A binder at this site must cover exposed nonpolar side chains, including valine, proline and phenylalanine, while accommodating the polar and charged groups among them. The surface is mostly helical and belongs to a Dabb family protein from Verrucomicrobiae.

Target sequence: MKFPLCLAASLSLVSCATISPPASHGTVDHVVLMWQKRPGNTADRQALLDACSELRVIPGIKFLDAGTALASERPVVDDSFDVGLTVRFDSEKSLHTYETHPFHVKKVNEVLKPLTKKIVVYDIVR

Starting minibinder, 90 residues: MITIKELEEKYSDSELMDLMLALIKIAQKMPLTEKDKKIFEKFEKDFDNAEEKAKEVLEYHKSYTGEPKSGEDFYKNKYLKKFKEILAKQ

Backbone model:
């Protein structure tokens, strides 16, 4: 373990870690990758980006940004998605509140689902 | 002065959600889309004190924590009920 330092990597038993170590280990990075039903359609891509941006109104979000894939020749880079969304929360509870929020549900049902053929989500605990 | 009944006659649930989003964006000084402008213009025509209502809507929105109860319709209906109450107040 791990923590204090590069906190993402290790837990430490130092006195600093005992100050409030459990509270700082619940941060979640919610990463969403979206593939469009109509690849290359710029209007659909912009609608997805705009819907993602409007999610910023939901309380409890520490960071939100959305963009498109950076093209790469590197084999390890999966640049096949059309839109990527990164959202940060300070707890799993905040993530749950976001996922059930009426505005989130509305944007998913009215914009994301009709315009995407595939969505992949990675929730990364820090 | 508008009643909840009059609100429901003038606005669908979908329009109320669009209106609520527009009011929150206005209160937070976020960029507005053409859809936001249209629904806000309709609201301004129908109601006095639009800016005061937008501030009150934002305060409720910030306080919303969700509830770990039943599905999506329950959360939407509860959220919209409070919004209608805010708009109907004098």
């Amino acid at each position: 373990m791990k923590f204090p330092l590069c906190l993402a990597a290790s837990l430490s038993l130092v006195s600093c870690a005992t100050i409030s170590p459990p509270a700082s280990h619940g941060t979640v990075d919610h990463v969403v990758l979206m593939w469009q039903k109509r690849p290359g359609n710029t209007a659909d891509r912009q609608a997805l980006l705009d819907a993602c941006s409007e999610l910023r109104v939901i309380p409890g979000i520490k960071f939100l940004d959305a963009g498109t894939a950076l093209a790469s020749e590197r084999p390890v880079v999966d640049d096949s998605f059309d839109v990527g969304l990164t959202v940060r929360f300070d707890s799993e509870k905040s993530l749950h509140t976001y996922e059930t929020h009426p505005f989130h549900v509305k944007k998913v049902n009215e914009v994301l689902k009709p315009l995407t053929k595939k969505i992949v989500v990675y929730d990364i605990v820090r | 002065m508008i009643t909840i009944k009059e609100l429901e006659e003038k606005y669908s649930d979908s329009e109320l959600m669009d209106l609520m989003l527009a009011l929150i964006k206005i209160a937070q000084k976020m960029p507005l889309t053409e859809k936001d402008k249209k629904i806000f213009e309709k609201f301004e025509k129908d109601f006095d004190n639009a800016e005061e209502k937008a501030k009150e809507v934002l305060e409720y929105h910030k306080s919303y924590t969700g509830e770990p109860k039943s599905g999506e319709d329950f959360y939407k209906n509860k959220y919209l009920k409070k919004f209608k109450e805010i708009l109907a107040k004098q």

All structures and outcomes here come from computation, with nothing measured by experiment. Each trial makes substitutions in the reference, meaning the best binder so far.

Problem 1. Binder Tyr79, in helix 5, rests against target His101, Pro102 and Phe103. True or false: compared with the reference, Y79I changes predicted binding very little.

Solution. False; predicted binding deteriorates sharply. Isoleucine reaches only Pro102, and binder His61 and Tyr64 also lose some packing. A short, branched side chain probably cannot span the surface that the ring covers.

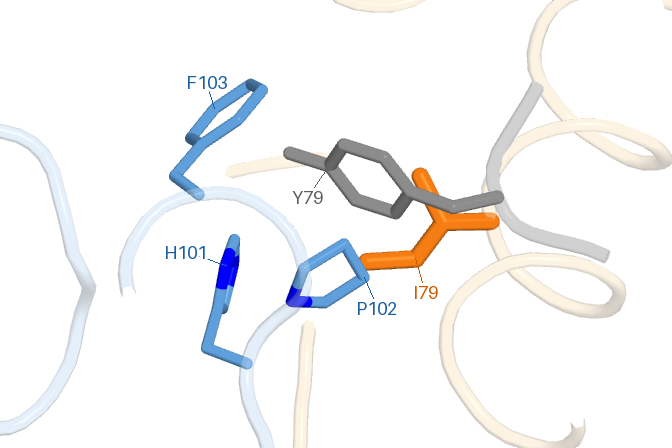
Y79I beside target His101, Pro102 and Phe103, with the old side chain gray, the new one orange and target residues blue. These views use one predicted model apiece and draw its polar contacts as dashes; the description keeps to bonds found in a majority of the models.

Problem 2. Binder Met30, in a loop, lies against target Val57. Does M30Y improve predicted binding?

Solution. No, it makes predicted binding worse. Tyrosine hydrogen-bonds to the side chain and backbone of target Ser53 but leaves Val57. Those bonds compete with water and may not repay the lost nonpolar contact.

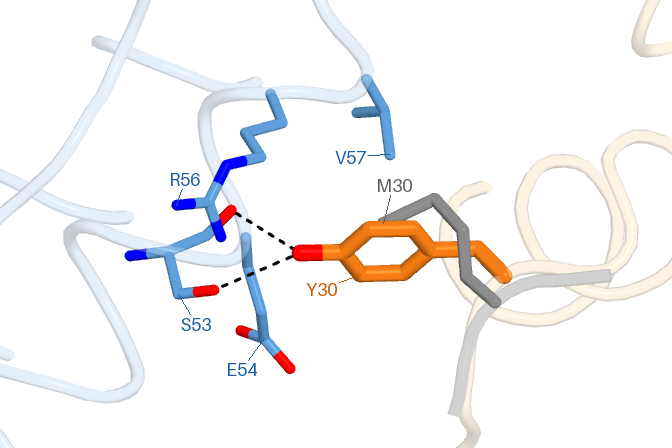
M30Y near target Ser53, Glu54, Arg56 and Val57.

Problem 3. Y79H puts a smaller ring in place of the tyrosine covering target His101, Pro102 and Phe103. Assuming this variant were built, would it beat the reference?

Solution. Probably not; it is predicted to fall short. Like isoleucine, histidine retains only Pro102, suggesting that aromatic character without tyrosine's reach is insufficient.

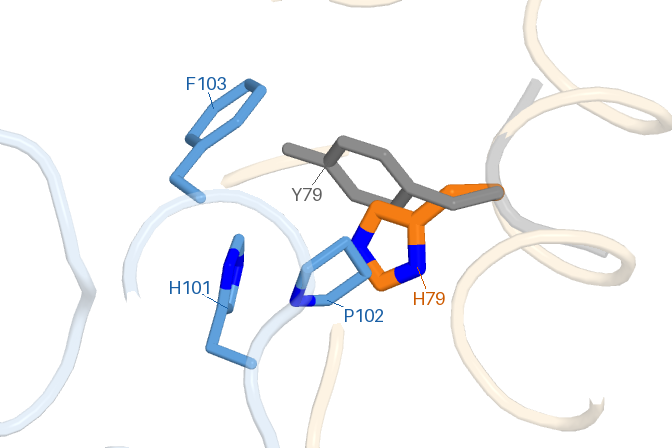
Y79H with target His101, Pro102 and Phe103.

Problem 4. Binder Glu72, in a loop, touches target Val105. Is E72Y neutral as far as predicted binding goes?

Solution. Yes, neutral, so the reference stands. Tyrosine touches the same valine, and its larger surface finds no additional partner.

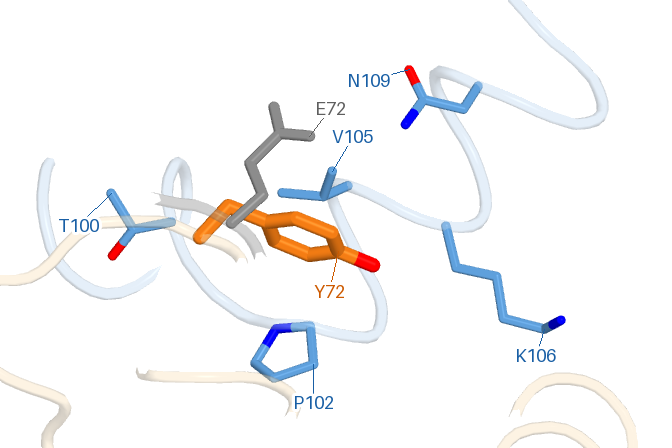
E72Y near target Val105 and surrounding residues.

Problem 5. Binder Asp18, in helix 2, forms a salt bridge with target Lys106 and lies near the like charge of target Glu110. Binder Lys62, in helix 4, grazes target Pro59. Should D18W+K62S be considered a downgrade?

Solution. Yes, a large predicted downgrade. The variant cannot be placed reliably on the target, so its contacts are unknown. Replacing a salt bridge with a bulky ring is a plausible cause, but neither substitution is tested alone.

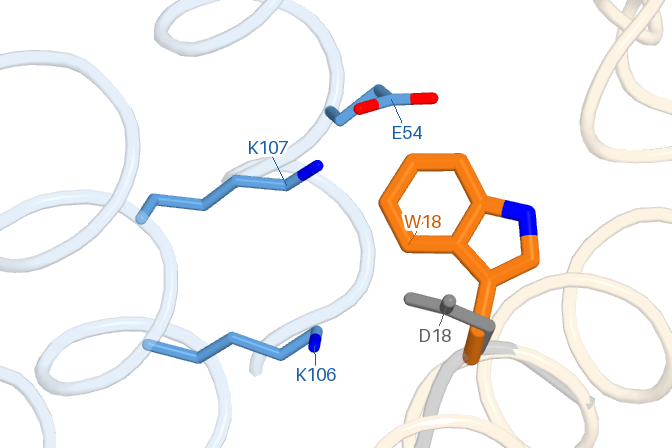
D18W laid onto the earlier design's pose, with target Glu54, Lys106 and Lys107.

Problem 6. Binder Gln28, in helix 2, only brushes target Val57. True or false: Q28R changes predicted binding very little.

Solution. False; predicted binding deteriorates. Arginine gains a hydrogen bond to the backbone of target Arg56, so the contacts do not explain the decline.

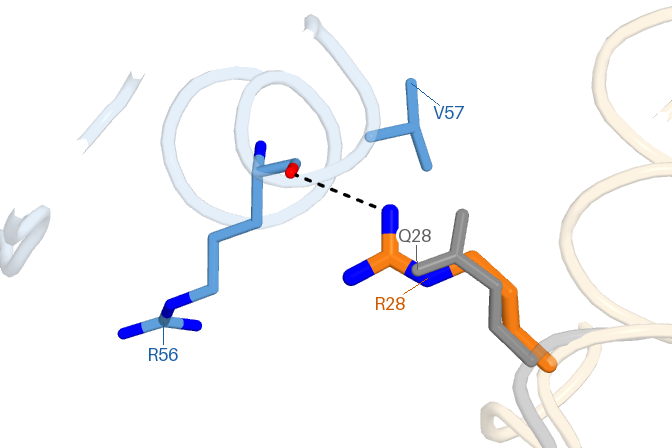
Q28R beside target Arg56 and Val57.

Problem 7. Binder Met17, in helix 2, nestles against target Pro102, Phe103 and Lys106. Does M17R improve modelled binding?

Solution. No, modelled binding is far worse, and no dependable arrangement of the complex emerges. Arginine probably suffers from bringing a positive charge onto a nonpolar patch beside a lysine.

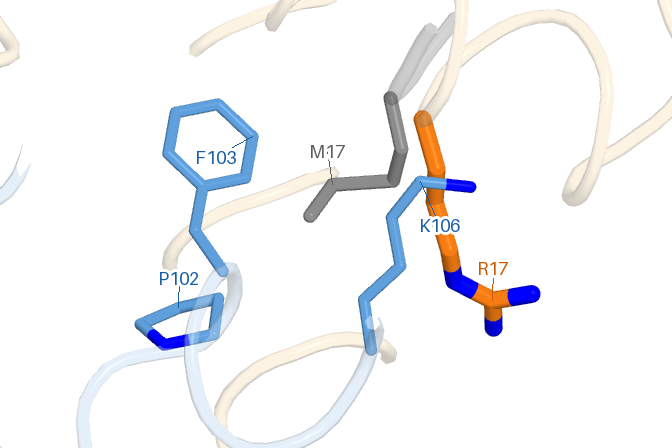
M17R with target Pro102, Phe103 and Lys106.

Problem 8. Binder Thr33, in a loop, scarcely reaches target Glu54. Binder His61, in helix 4, contacts target Val57, Pro59 and Phe103 and hydrogen-bonds to the Val57 backbone. If built, would T33E+H61E beat the reference?

Solution. Probably not; it is predicted to fall far short, with its position on the target uncertain. Charged glutamate cannot donate a hydrogen bond at position 61, and at position 33 it might repel Glu54. Either or both could be responsible.

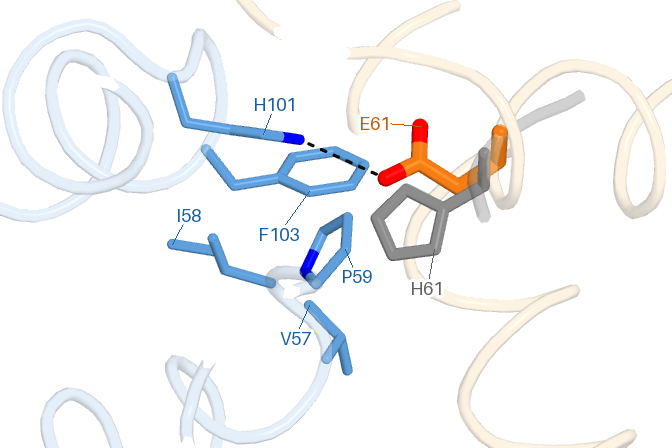
H61E among target Val57, Pro59, His101 and Phe103.

Problem 9. E72D shortens the binder's loop glutamate, which touches target Val105. Is this a neutral change?

Solution. Yes, it is predicted to be neutral and is not retained. Aspartate keeps the Val105 contact, as tyrosine does, suggesting that size and charge matter little here.

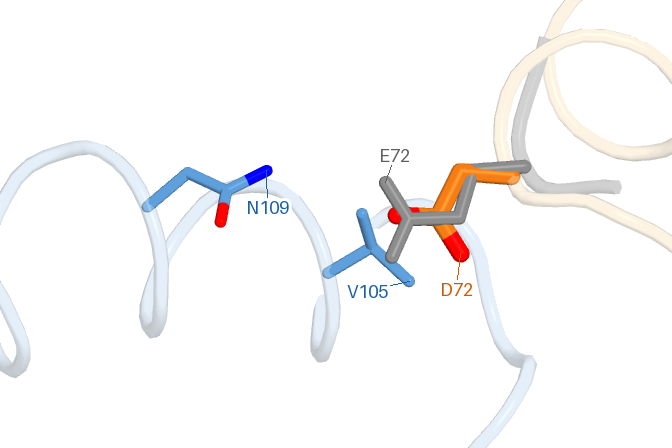
E72D beside target Val105 and Asn109.

Problem 10. H61N replaces the helix 4 histidine that bonds to the backbone of target Val57 and contacts Val57, Pro59 and Phe103. Should it count as a downgrade?

Solution. No, it is a predicted upgrade and becomes the reference. Asparagine gives up the ring's packing but keeps the backbone bond and adds a hydrogen bond to target His101. Binder Tyr64 also gains contact with target Thr97. The compact, neutral amide seems well suited to linking two polar partners.

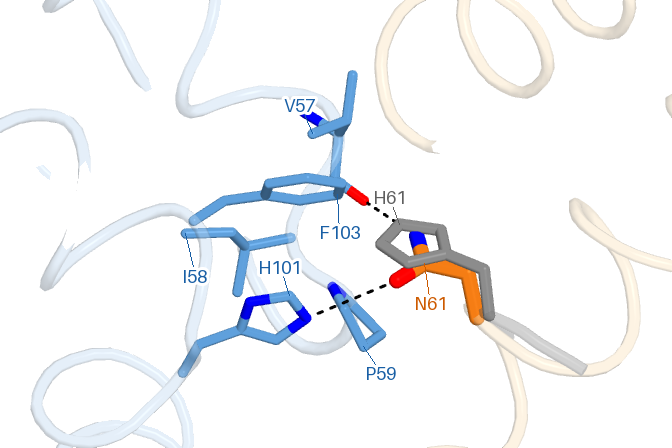
H61N among target Val57, Pro59, His101 and Phe103.

Problem 11. Binder Tyr64, in a loop, now lies against target Thr97, His101 and Pro102. True or false: Y64F changes predicted binding very little.

Solution. True, and the reference keeps tyrosine. Phenylalanine contacts only His101, and the backbone of binder Thr65 loses its hydrogen bond to Thr97. New packing of binder Tyr75 against Pro102 may offset these losses.

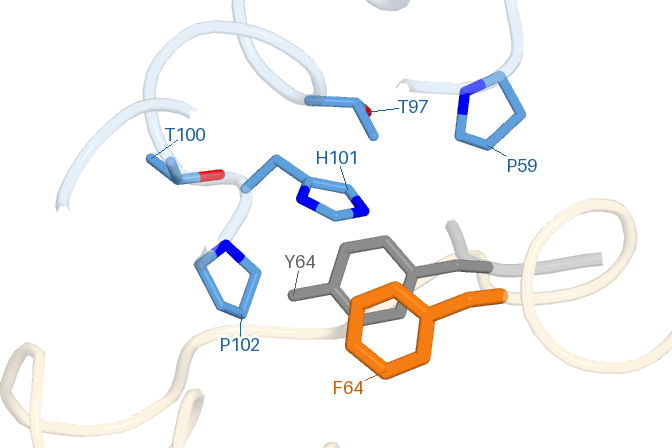
Y64F near target Thr97, Thr100, His101 and Pro102.

Problem 12. Binder Lys25, in helix 2, forms a salt bridge with target Glu54, while binder Asp36, in helix 3, holds a negative charge near that glutamate. Does K25Y+D36Y improve predicted binding?

Solution. No, it makes predicted binding worse. Tyr25 meets target Val57, while Tyr36 lies against Glu54 and hydrogen-bonds to it and to target Lys107. However, the salt bridge disappears, binder Met30 leaves Val57, and binder Tyr75 leaves target Thr100. The losses apparently outweigh the gains, though neither substitution can be singled out.

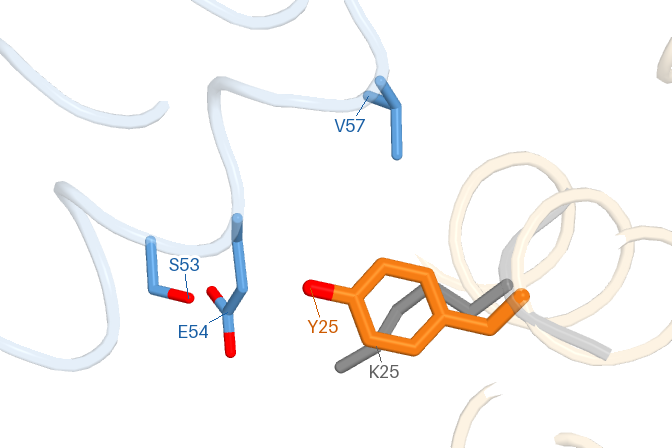
K25Y with the old binder laid onto the new pose, beside target Ser53, Glu54 and Val57.

Problem 13. M17L puts a branched side chain where helix 2 meets target Pro102, Phe103 and Lys106. Assuming it were built, would it beat the reference?

Solution. Probably not; they are predicted to be even, and methionine stays. Leucine keeps all three contacts. Binder Asn61 loses its bond to target His101 and binder Tyr64 leaves Pro102, perhaps balanced by a new hydrogen bond from the backbone of binder Ser14 to Lys106.

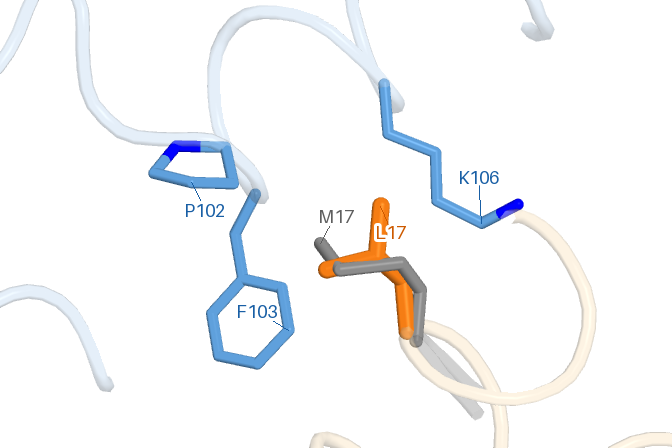
M17L with target Pro102, Phe103 and Lys106.

Problem 14. In the binder's loop, Tyr64 contacts target Thr97, His101 and Pro102, and Glu72 contacts target Val105. Is Y64F+E72P neutral for predicted binding?

Solution. No, it is predicted to be beneficial, and both substitutions enter the reference. Phe64 keeps tyrosine's partners and adds target Thr100, while Pro72 only skims Val105. Binder Tyr75 gains Pro102, and binder Tyr79 gains a hydrogen bond to His101 while losing target Phe103. Since Y64F alone is neutral, proline appears to matter, perhaps by restricting the loop's shape. Whether it would help without Y64F is untested.

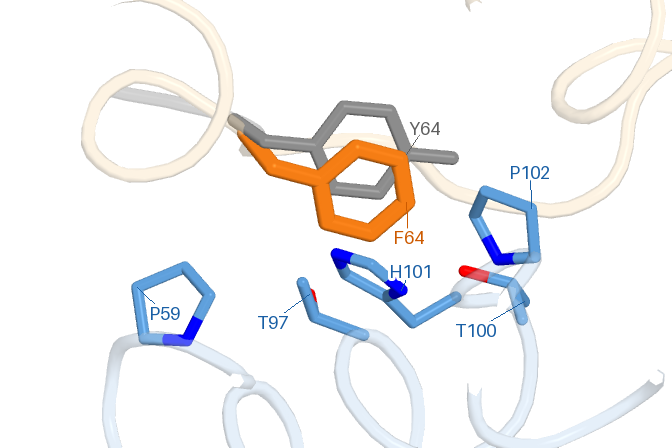
Y64F beside target Thr97, Thr100, His101 and Pro102.

Problem 15. Binder Lys62, in helix 4, grazes target Pro59, and the loop backbone at binder Gly66 hydrogen-bonds to target Thr97. Should K62Q+G66V be considered a downgrade?

Solution. No, the prediction is essentially a lateral move, leaving the reference unchanged. Gln62 brushes target Val57 and Pro59. Val66 exchanges the hydrogen bond for packing against target His96, Thr97 and Thr100, possibly an even trade.

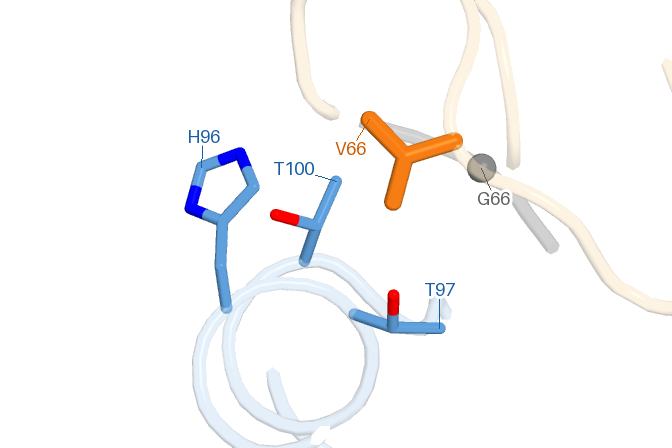
G66V with target His96, Thr97 and Thr100.

Problem 16. Binder Met17 still contacts target Pro102, Phe103 and Lys106. True or false: with Phe64 and Pro72 in the reference, M17L changes predicted binding very little.

Solution. False; predicted binding now deteriorates. Leucine misses Pro102, binder Phe64 loses target Thr97 and Pro102, and binder Asn61 loses its bond to target His101. New bonds from binder Ser14 to Lys106 and restored packing of binder Tyr79 against Phe103 apparently cannot compensate. Leucine's fit seems to depend on the rest of the interface.

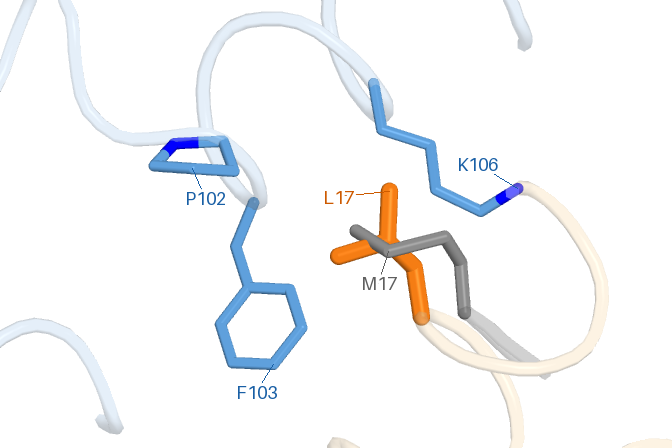
M17L beside target Pro102, Phe103 and Lys106.

Problem 17. Binder Lys76, in helix 5, makes marginal contact with target Pro102. Does K76Y improve predicted binding?

Solution. No, it is roughly neutral, so lysine stays. Tyrosine merely skims target Pro102 and Lys106. Binder Ser14 gains hydrogen bonds to target Lys106 and Glu110 while binder Tyr75 loses target Thr100, changes that may cancel.

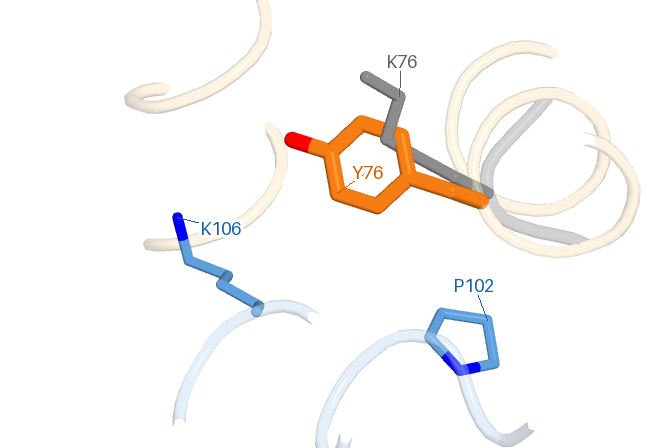
K76Y near target Pro102 and Lys106.

Problem 18. Binder Glu67, in a loop, hardly reaches target Lys93. If E67N were built, would it beat the reference?

Solution. Probably not; the two are predicted to be even, and the reference stands. Asparagine only brushes target Thr100, probably too peripheral a contact to matter. A new bond from binder Ser14 to target Lys106 brings no evident benefit.

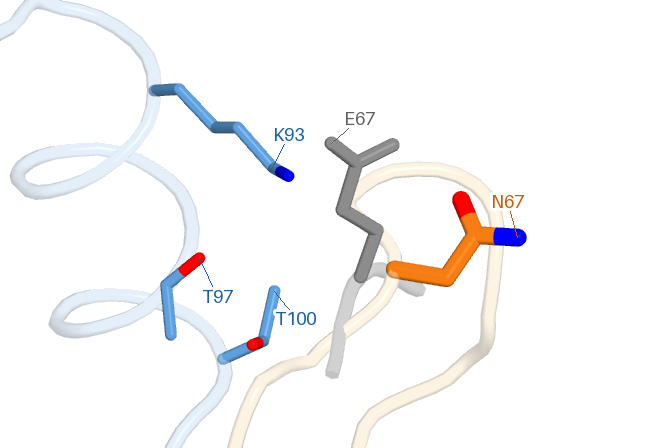
E67N near target Lys93, Thr97 and Thr100.

The best design overall carries H61N+Y64F+E72P. It is predicted to bind far better than the starting design, and its interface is modelled with confidence.

Final sequence: MITIKELEEKYSDSELMDLMLALIKIAQKMPLTEKDKKIFEKFEKDFDNAEEKAKEVLEYNKSFTGEPKSGPDFYKNKYLKKFKEILAKQ

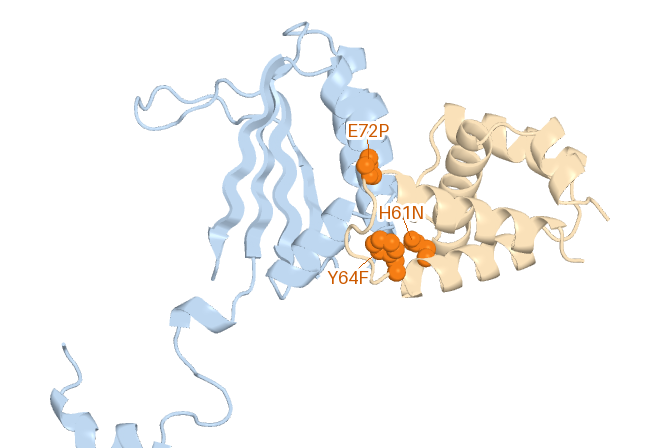
The final complex, with the target pale blue, the binder pale orange and the side chains that differ from the start as orange spheres.

The predictions favor a binder that covers target Val57, Pro102 and Phe103 with nonpolar side chains, here Met17, Met20, Leu21 and Ile24 of helix 2 and Met30 in the following loop. At position 17, methionine is more dependable than leucine. The stretch from target Thr97 to Pro102 suits the rings of binder Phe64, Tyr75 and Tyr79, with Phe64 favored in combination with Pro72. At binder position 61, the preference is for a small neutral amide that bonds to both the Val57 backbone and His101 of the target.

The predictions argue against arginine at binder position 17, tyrosine at 30 and smaller side chains at 79. They also support keeping the salt bridges from binder Asp18 to target Lys106 and binder Lys25 to target Glu54, and avoiding an acid at 61, although that evidence comes from paired substitutions. Extra hydrogen bonds around the rim offer little predicted return, especially when they cost packing at the center.